Side-chain choices in a minibinder against a Rap1a domain protein

The target is the Rap1a immunity protein domain-containing protein from the Burkholderia cepacia complex.

Target sequence: MIAKRLAVGAALLLSSVCSHADITVGTFKKTDHTNFTLLSNIGGIGIGIEWANTALSVRGQPPLFCPPPKLATNAANNISMLETYISAHQSKDDLPIGLILLQAYIETFPCN

Starting binder sequence: MSEEEKKKNQKLAYEYIEELKELSDKFTQKWIEMAKKGEKKEKIAEFAAKFLIKAQELFEKYQKKHNQ

Modelled complex:
């Protein structure tokens, strides 16, 4: 009985993650930056990136980036970082936006 | 889409992300505390699953508001 409930819970979580998988640089450039779905997805991706970085630190491993303690992973900051990074690096349209946002965090908040 | 509708949608997304960030900050703080105490990783995973359920519920709440 417990195994059935755990399997159902895992399937629901995986389904939610899969449904958000396909924002590219090209889509970001073409979408109105006031669009609810875009803002929600980019905000959520930033939070997930912060969690991955935290997991490295919790395991005693070097983090990928070192943000200040109060930096919030909010949609406005993420949009600004994406715009700056894409312009400076001429990021290709077919790249996934989550990869670009991670690269923007690493470049913006280097660890010494 | 009208300018009024765009402002409404942008405000709704910012509200969602602000609430999600507050929830996430509480989770991250507790996660770090559990790790420092040497909590079993099964317990940490159980706590993370509870948070993810709450995060999904929050997303669904705002998705419904956006669709109305």
């Amino acid at each position: 009985m417990i195994a059935k409930r755990l399997a159902v819970g895992a399937a629901l979580l995986l389904s939610s993650v899969c449904s958000h998988a396909d924002i590219t640089v090209g889509t970001f450039k073409k979408t109105d930056h006031t669009n609810f779905t875009l803002l929600s997805n980019i905000g959520g991706i930033g939070i997930g990136i912060e969690w991955a970085n935290t997991a490295l630190s919790v395991r005693g491993q070097p983090p990928l980036f070192c943000p200040p303690p109060k930096l919030a992973t909010n949609a406005a900051n993420n949009i600004s970082m994406l715009e700056t990074y894409i312009s400076a690096h001429q990021s290709k349209d077919d790249l996934p936006i989550g990869l670009i946002l991670l690269q923007a965090y690493i470049e913006t908040f280097p660890c010494n | 889409m009208s300018e009024e509708e765009k402002k409404k949608n942008q405000k709704l997304a910012y509200e969602y992300i602000e609430e999600l960030k507050e929830l996430s900050d509480k989770f991250t703080q507790k996660w770090i505390e559990m790790a420092k105490k040497g909590e079993k990783k099964e317990k940490i995973a159980e706590f993370a699953a509870k948070f993810l359920i709450k995060a999904q519920e929050l997303f669904e709440k705002y998705q419904k508001k956006h669709n109305q």

Every structure and binding outcome here comes from prediction, and nothing has been measured.

Step 1 makes the substitution Phe51→Tyr in the binder's second helix, where the phenylalanine rests against the target's Trp51 (the shared number is a coincidence). The predicted verdict is neutral, so the starting design remains the running best. Tyrosine lies against the same tryptophan, and its hydroxyl appears to add nothing in this setting.

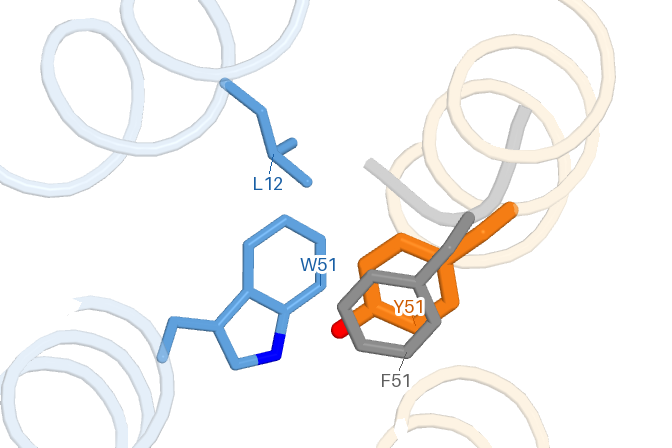
Phe51→Tyr, with the old side chain in gray, the new one in orange, and the target's Leu12 and Trp51 in blue. Throughout, dashed lines are the polar contacts of just the one model drawn; only those that persist from model to model count as bonds in the text.

Step 2 is Lys6→Arg, early in the first helix, where the lysine forms a salt bridge with the target's Asp32. The substitution is expected to weaken the complex and is dropped. The variant cannot be placed reliably on the target, but keeping the positive charge is apparently not enough.

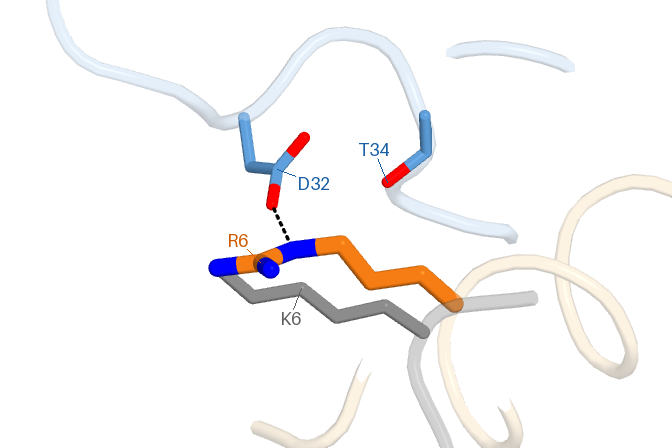
Lys6→Arg beside the target's Asp32 and Thr34.

Step 3, Lys6→Gln, replaces the same partner of Asp32 with a neutral amide. After this change, the binder is predicted to lose affinity relative to the running best, so lysine stays. Again there is no dependable pose. The two results suggest that both lysine's charge and its shape matter.

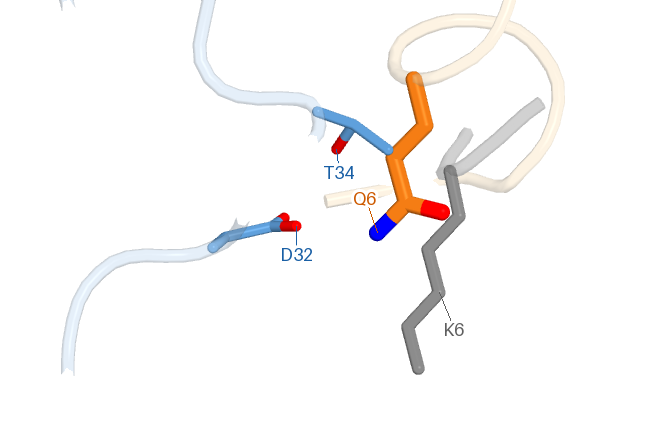
Lys6→Gln beside the target's Asp32 and Thr34.

Step 4 is Lys21→Gln, at a first-helix residue that only grazes the target's Ile47 and Thr73. Against the running best, this is predicted to make a poorer binder, and it is set aside. The new contacts are uncertain. Perhaps the lysine's charge is useful near the target's acidic Glu50, even without close contact.

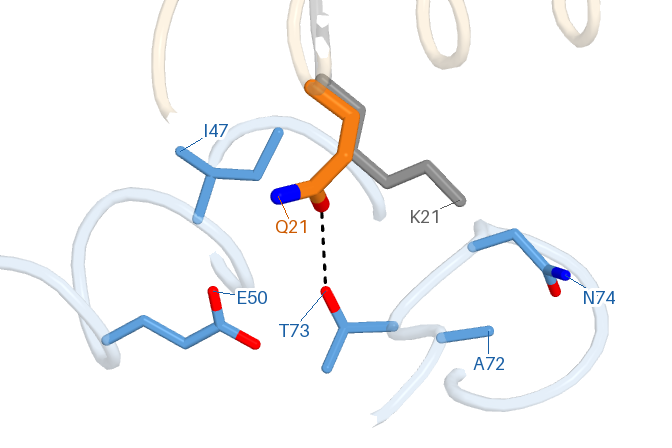
Lys21→Gln among the target's Ile47, Glu50, Ala72, Thr73 and Asn74.

Step 5 is Thr28→Arg, further along the first helix, where threonine scarcely reaches the target's Trp51 and Thr54. The computed verdict is a gain, and Arg28 joins the running best. Arginine lies against the target's Glu50 and Trp51 and hydrogen bonds to Thr54. Its length probably lets it span a gap that threonine leaves open.

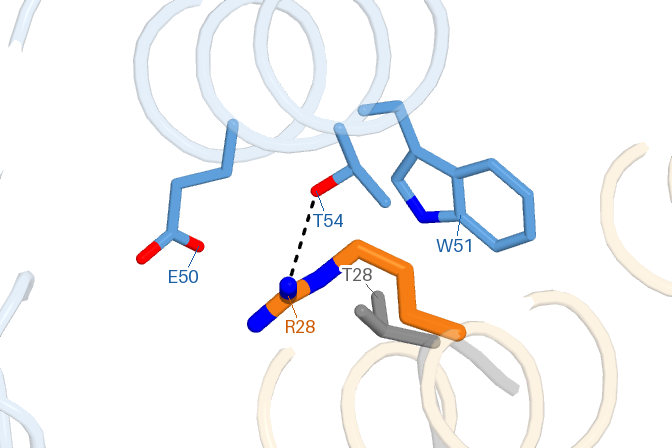
Thr28→Arg with the target's Glu50, Trp51 and Thr54.

Step 6, Glu46→Pro, alters a second-helix residue with no consistent target contact. It is expected to leave binding about the same and is not kept. Proline makes no lasting contact either, which may explain the indifference, although it generally strains a helix.

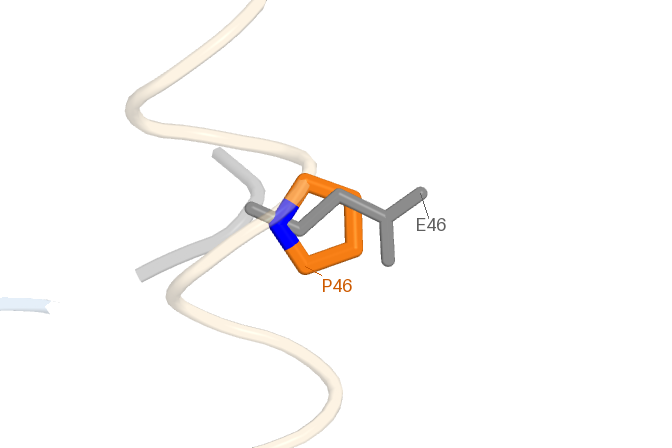
Glu46→Pro, with the old binder laid onto the new pose and no target residue near enough to draw.

Step 7 is Asn9→Tyr, where the binder's asparagine brushes the target's Thr34 and Phe36. After the substitution, predicted affinity falls far below that of the running best, and Asn9 stays. No trustworthy pose emerges, so crowding by the large ring is only a possible explanation.

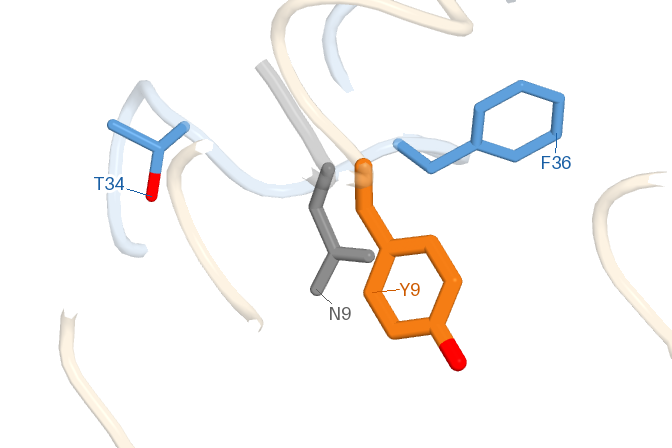
Asn9→Tyr near the target's Thr34 and Phe36.

Step 8, Arg28→Lys, exchanges the arginine that contacts the target's Glu50 and Trp51 and hydrogen bonds to Thr54. Against the running best, the result is predicted to be a far poorer binder, so arginine is retained. Lysine forms a salt bridge with Glu50 and touches Trp51 and Thr54, but the hydrogen bond is gone. The site seems to need arginine's flat, hydrogen-bonding guanidinium group more than charge alone.

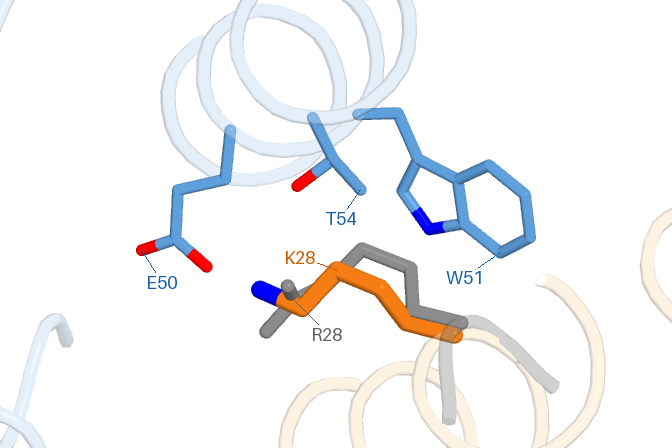
Arg28→Lys with the target's Glu50, Trp51 and Thr54.

Step 9 is Ala13→Phe, at a first-helix alanine that sits against the target's Phe36 and Leu39. The predicted verdict is a heavy loss, and the change is discarded. The variant has no well-defined pose. A plausible reading is that the helices approach closely here, leaving room for a methyl group but not a ring.

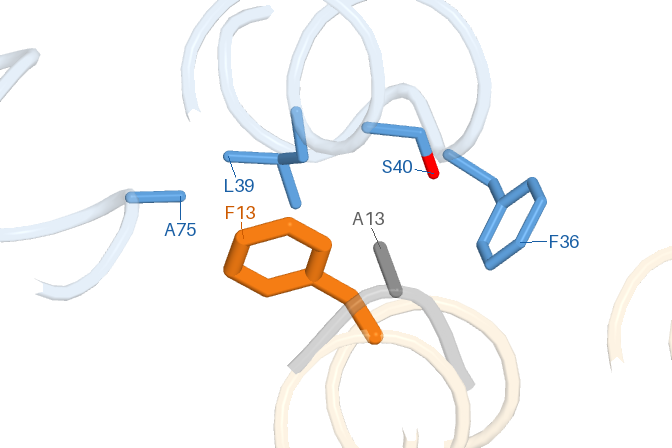
Ala13→Phe among the target's Phe36, Leu39, Ser40 and Ala75.

Step 10 is Gln10→Met, where the binder's glutamine leans on the target's Thr34 and Leu39. This is expected to weaken the complex, and glutamine stays. Methionine touches the same two residues, so the contacts do not explain the loss.

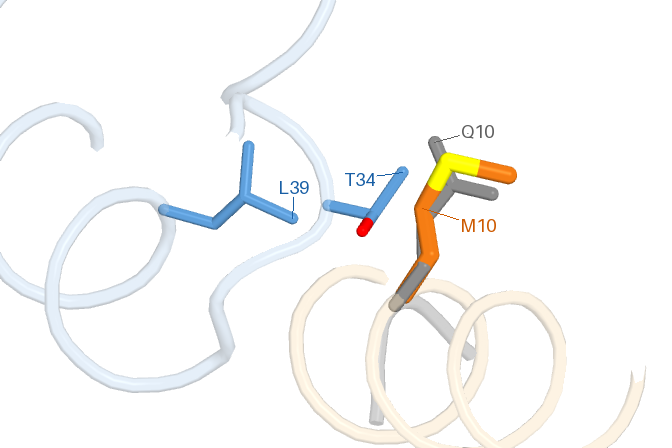
Gln10→Met beside the target's Thr34 and Leu39.

Step 11, His66→Ala, shortens a residue near the end of the second helix that meets the target's Phe36. With it, the binder shows a large loss in computed affinity, so histidine is kept. The complex can no longer be modelled with confidence. Alanine is probably too short to cover Phe36 as the histidine ring does.

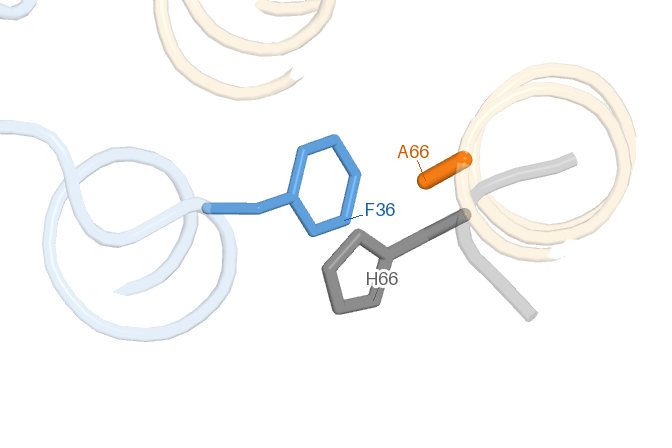
His66→Ala next to the target's Phe36.

Step 12 is Ala48→Leu, at a second-helix alanine in only marginal contact with the target's Trp51. Against the running best, it is predicted to give a far better binder, and Leu48 is carried forward with Arg28. Leucine presses against Trp51, while the binder's Arg28 gains packing against the target's Thr54. The larger hydrophobic side chain likely fills empty space beside the indole ring.

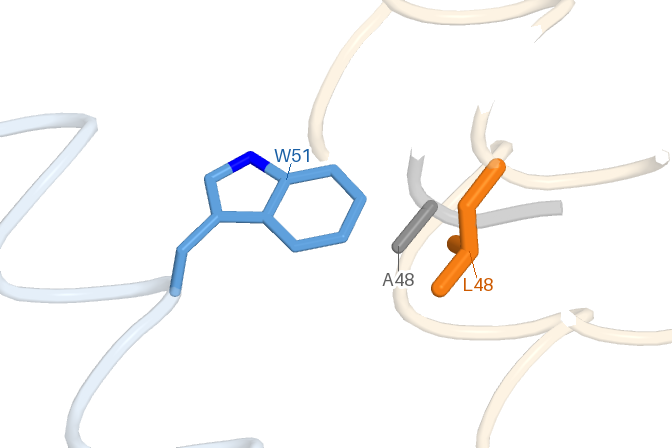
Ala48→Leu next to the target's Trp51.

Step 13, Asn9→Leu, returns to the asparagine that lightly touches the target's Thr34 and Phe36. The computed verdict is a large loss, and the running best stands. Leucine only skims Phe36. Elsewhere, the binder's Gln10 loses contact with the target's Leu39, while its Lys21 gains contact with the target's Ala72. Tyrosine and leucine are both bulkier and less polar than asparagine, and may disturb how this end of the helix sits.

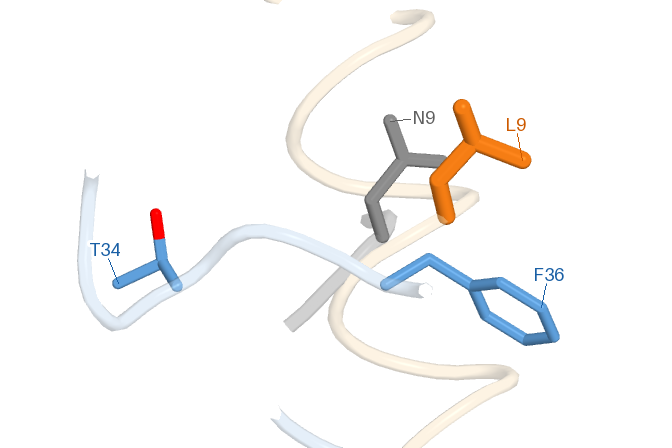
Asn9→Leu near the target's Thr34 and Phe36.

Step 14 applies Phe51→Tyr to a binder that now carries Arg28 and Leu48, with the phenylalanine still against the target's Trp51. The substitution is expected to strengthen the complex, and Tyr51 enters the running best. Tyrosine keeps the packing and adds a hydrogen bond to the tryptophan that is absent in step 1. The intervening substitutions may position the rings for this bond, so a neutral result need not hold once the surroundings change.

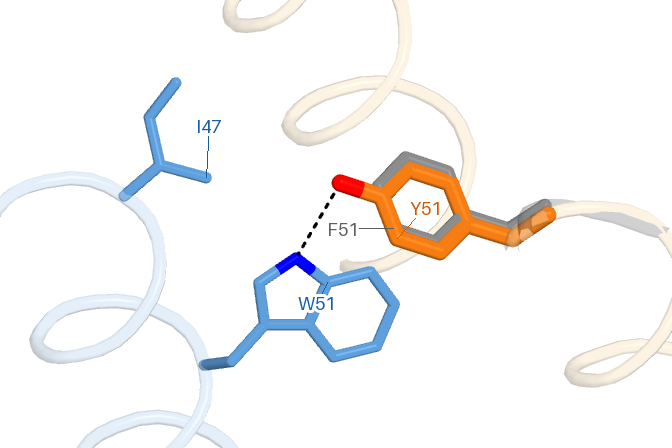
Phe51→Tyr with the target's Ile47 and Trp51.

Step 15 is Phe27→Ser, at a first-helix ring that also contacts the target's Trp51. Afterward, predicted affinity is about level with the running best, which keeps Phe27. Serine still touches the tryptophan, suggesting that a large ring is dispensable here.

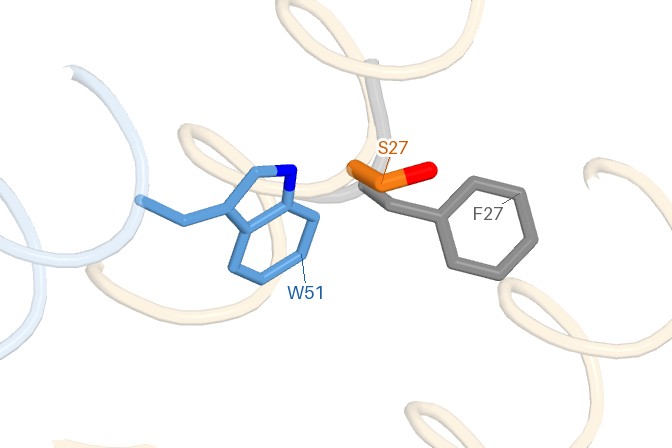
Phe27→Ser next to the target's Trp51.

Step 16 is Ile17→His, in the middle of the first helix, where isoleucine fits against the target's Ser40, Gly43 and Asn74. Compared with the running best, this is predicted to be a poorer binder, and it is not adopted. Histidine keeps Gly43 and Asn74, loses Ser40, and reaches the target's Ile47 and Ala75. A flat, polar ring may suit the surface over the glycine less well than a branched aliphatic group.

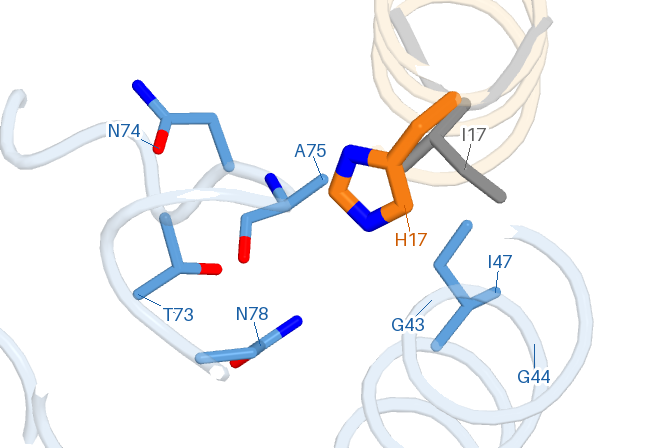
Ile17→His among target residues including Gly43, Ile47, Asn74 and Ala75.

Step 17, Tyr51→Leu, replaces the binder's tyrosine, which both rests against and hydrogen bonds to the target's Trp51. The predicted verdict is a loss, so tyrosine stays. Leucine preserves the packing but, like phenylalanine, cannot make the hydrogen bond, which probably accounts for the difference.

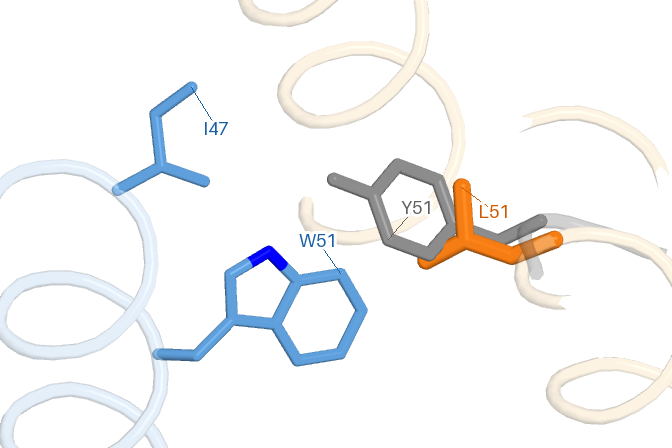
Tyr51→Leu with the target's Ile47 and Trp51.

The best design overall combines Thr28→Arg, Ala48→Leu and Phe51→Tyr. Its interface is modelled with confidence, and it is predicted to bind far better than the start.

Final binder sequence: MSEEEKKKNQKLAYEYIEELKELSDKFRQKWIEMAKKGEKKEKIAEFLAKYLIKAQELFEKYQKKHNQ

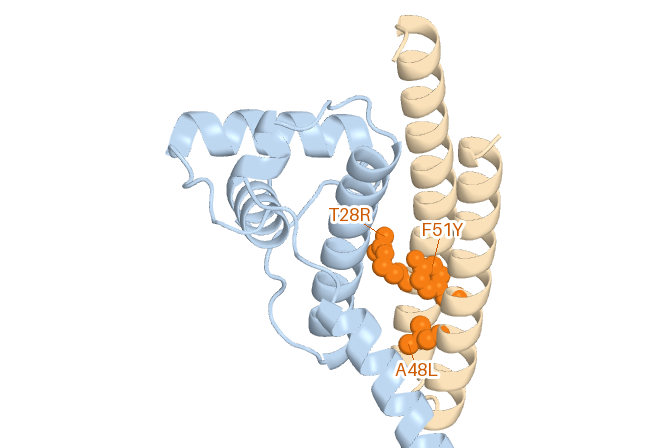
The whole final complex, with the target in pale blue, the binder in pale orange, and the side chains that differ from the start as orange spheres.

The predictions favor a binder that surrounds the target's Trp51 from both helices. That means a hydrophobic leucine at binder position 48, a hydrogen-bonding tyrosine at 51, and arginine rather than lysine at 28, where the final model shows a salt bridge to the target's Glu50 and a hydrogen bond to its Thr54. The binder's Ser24 and Trp31 also contact the tryptophan but are untested, while position 27 tolerates serine.

Around the target's Phe36 and Leu39, the predictions favor a small alanine at binder position 13, a histidine ring at 66, and the amides Asn9 and Gln10. Between the two patches, they prefer branched, nonpolar Ile17. They also favor lysine at binder positions 6 and 21, paired in the final model with the target's Asp32 and Glu50 respectively. The changes to avoid are added bulk at 9 or 13, methionine at 10, histidine at 17, trimming His66, replacing either lysine, and giving up the hydrogen bonds at 28 or 51.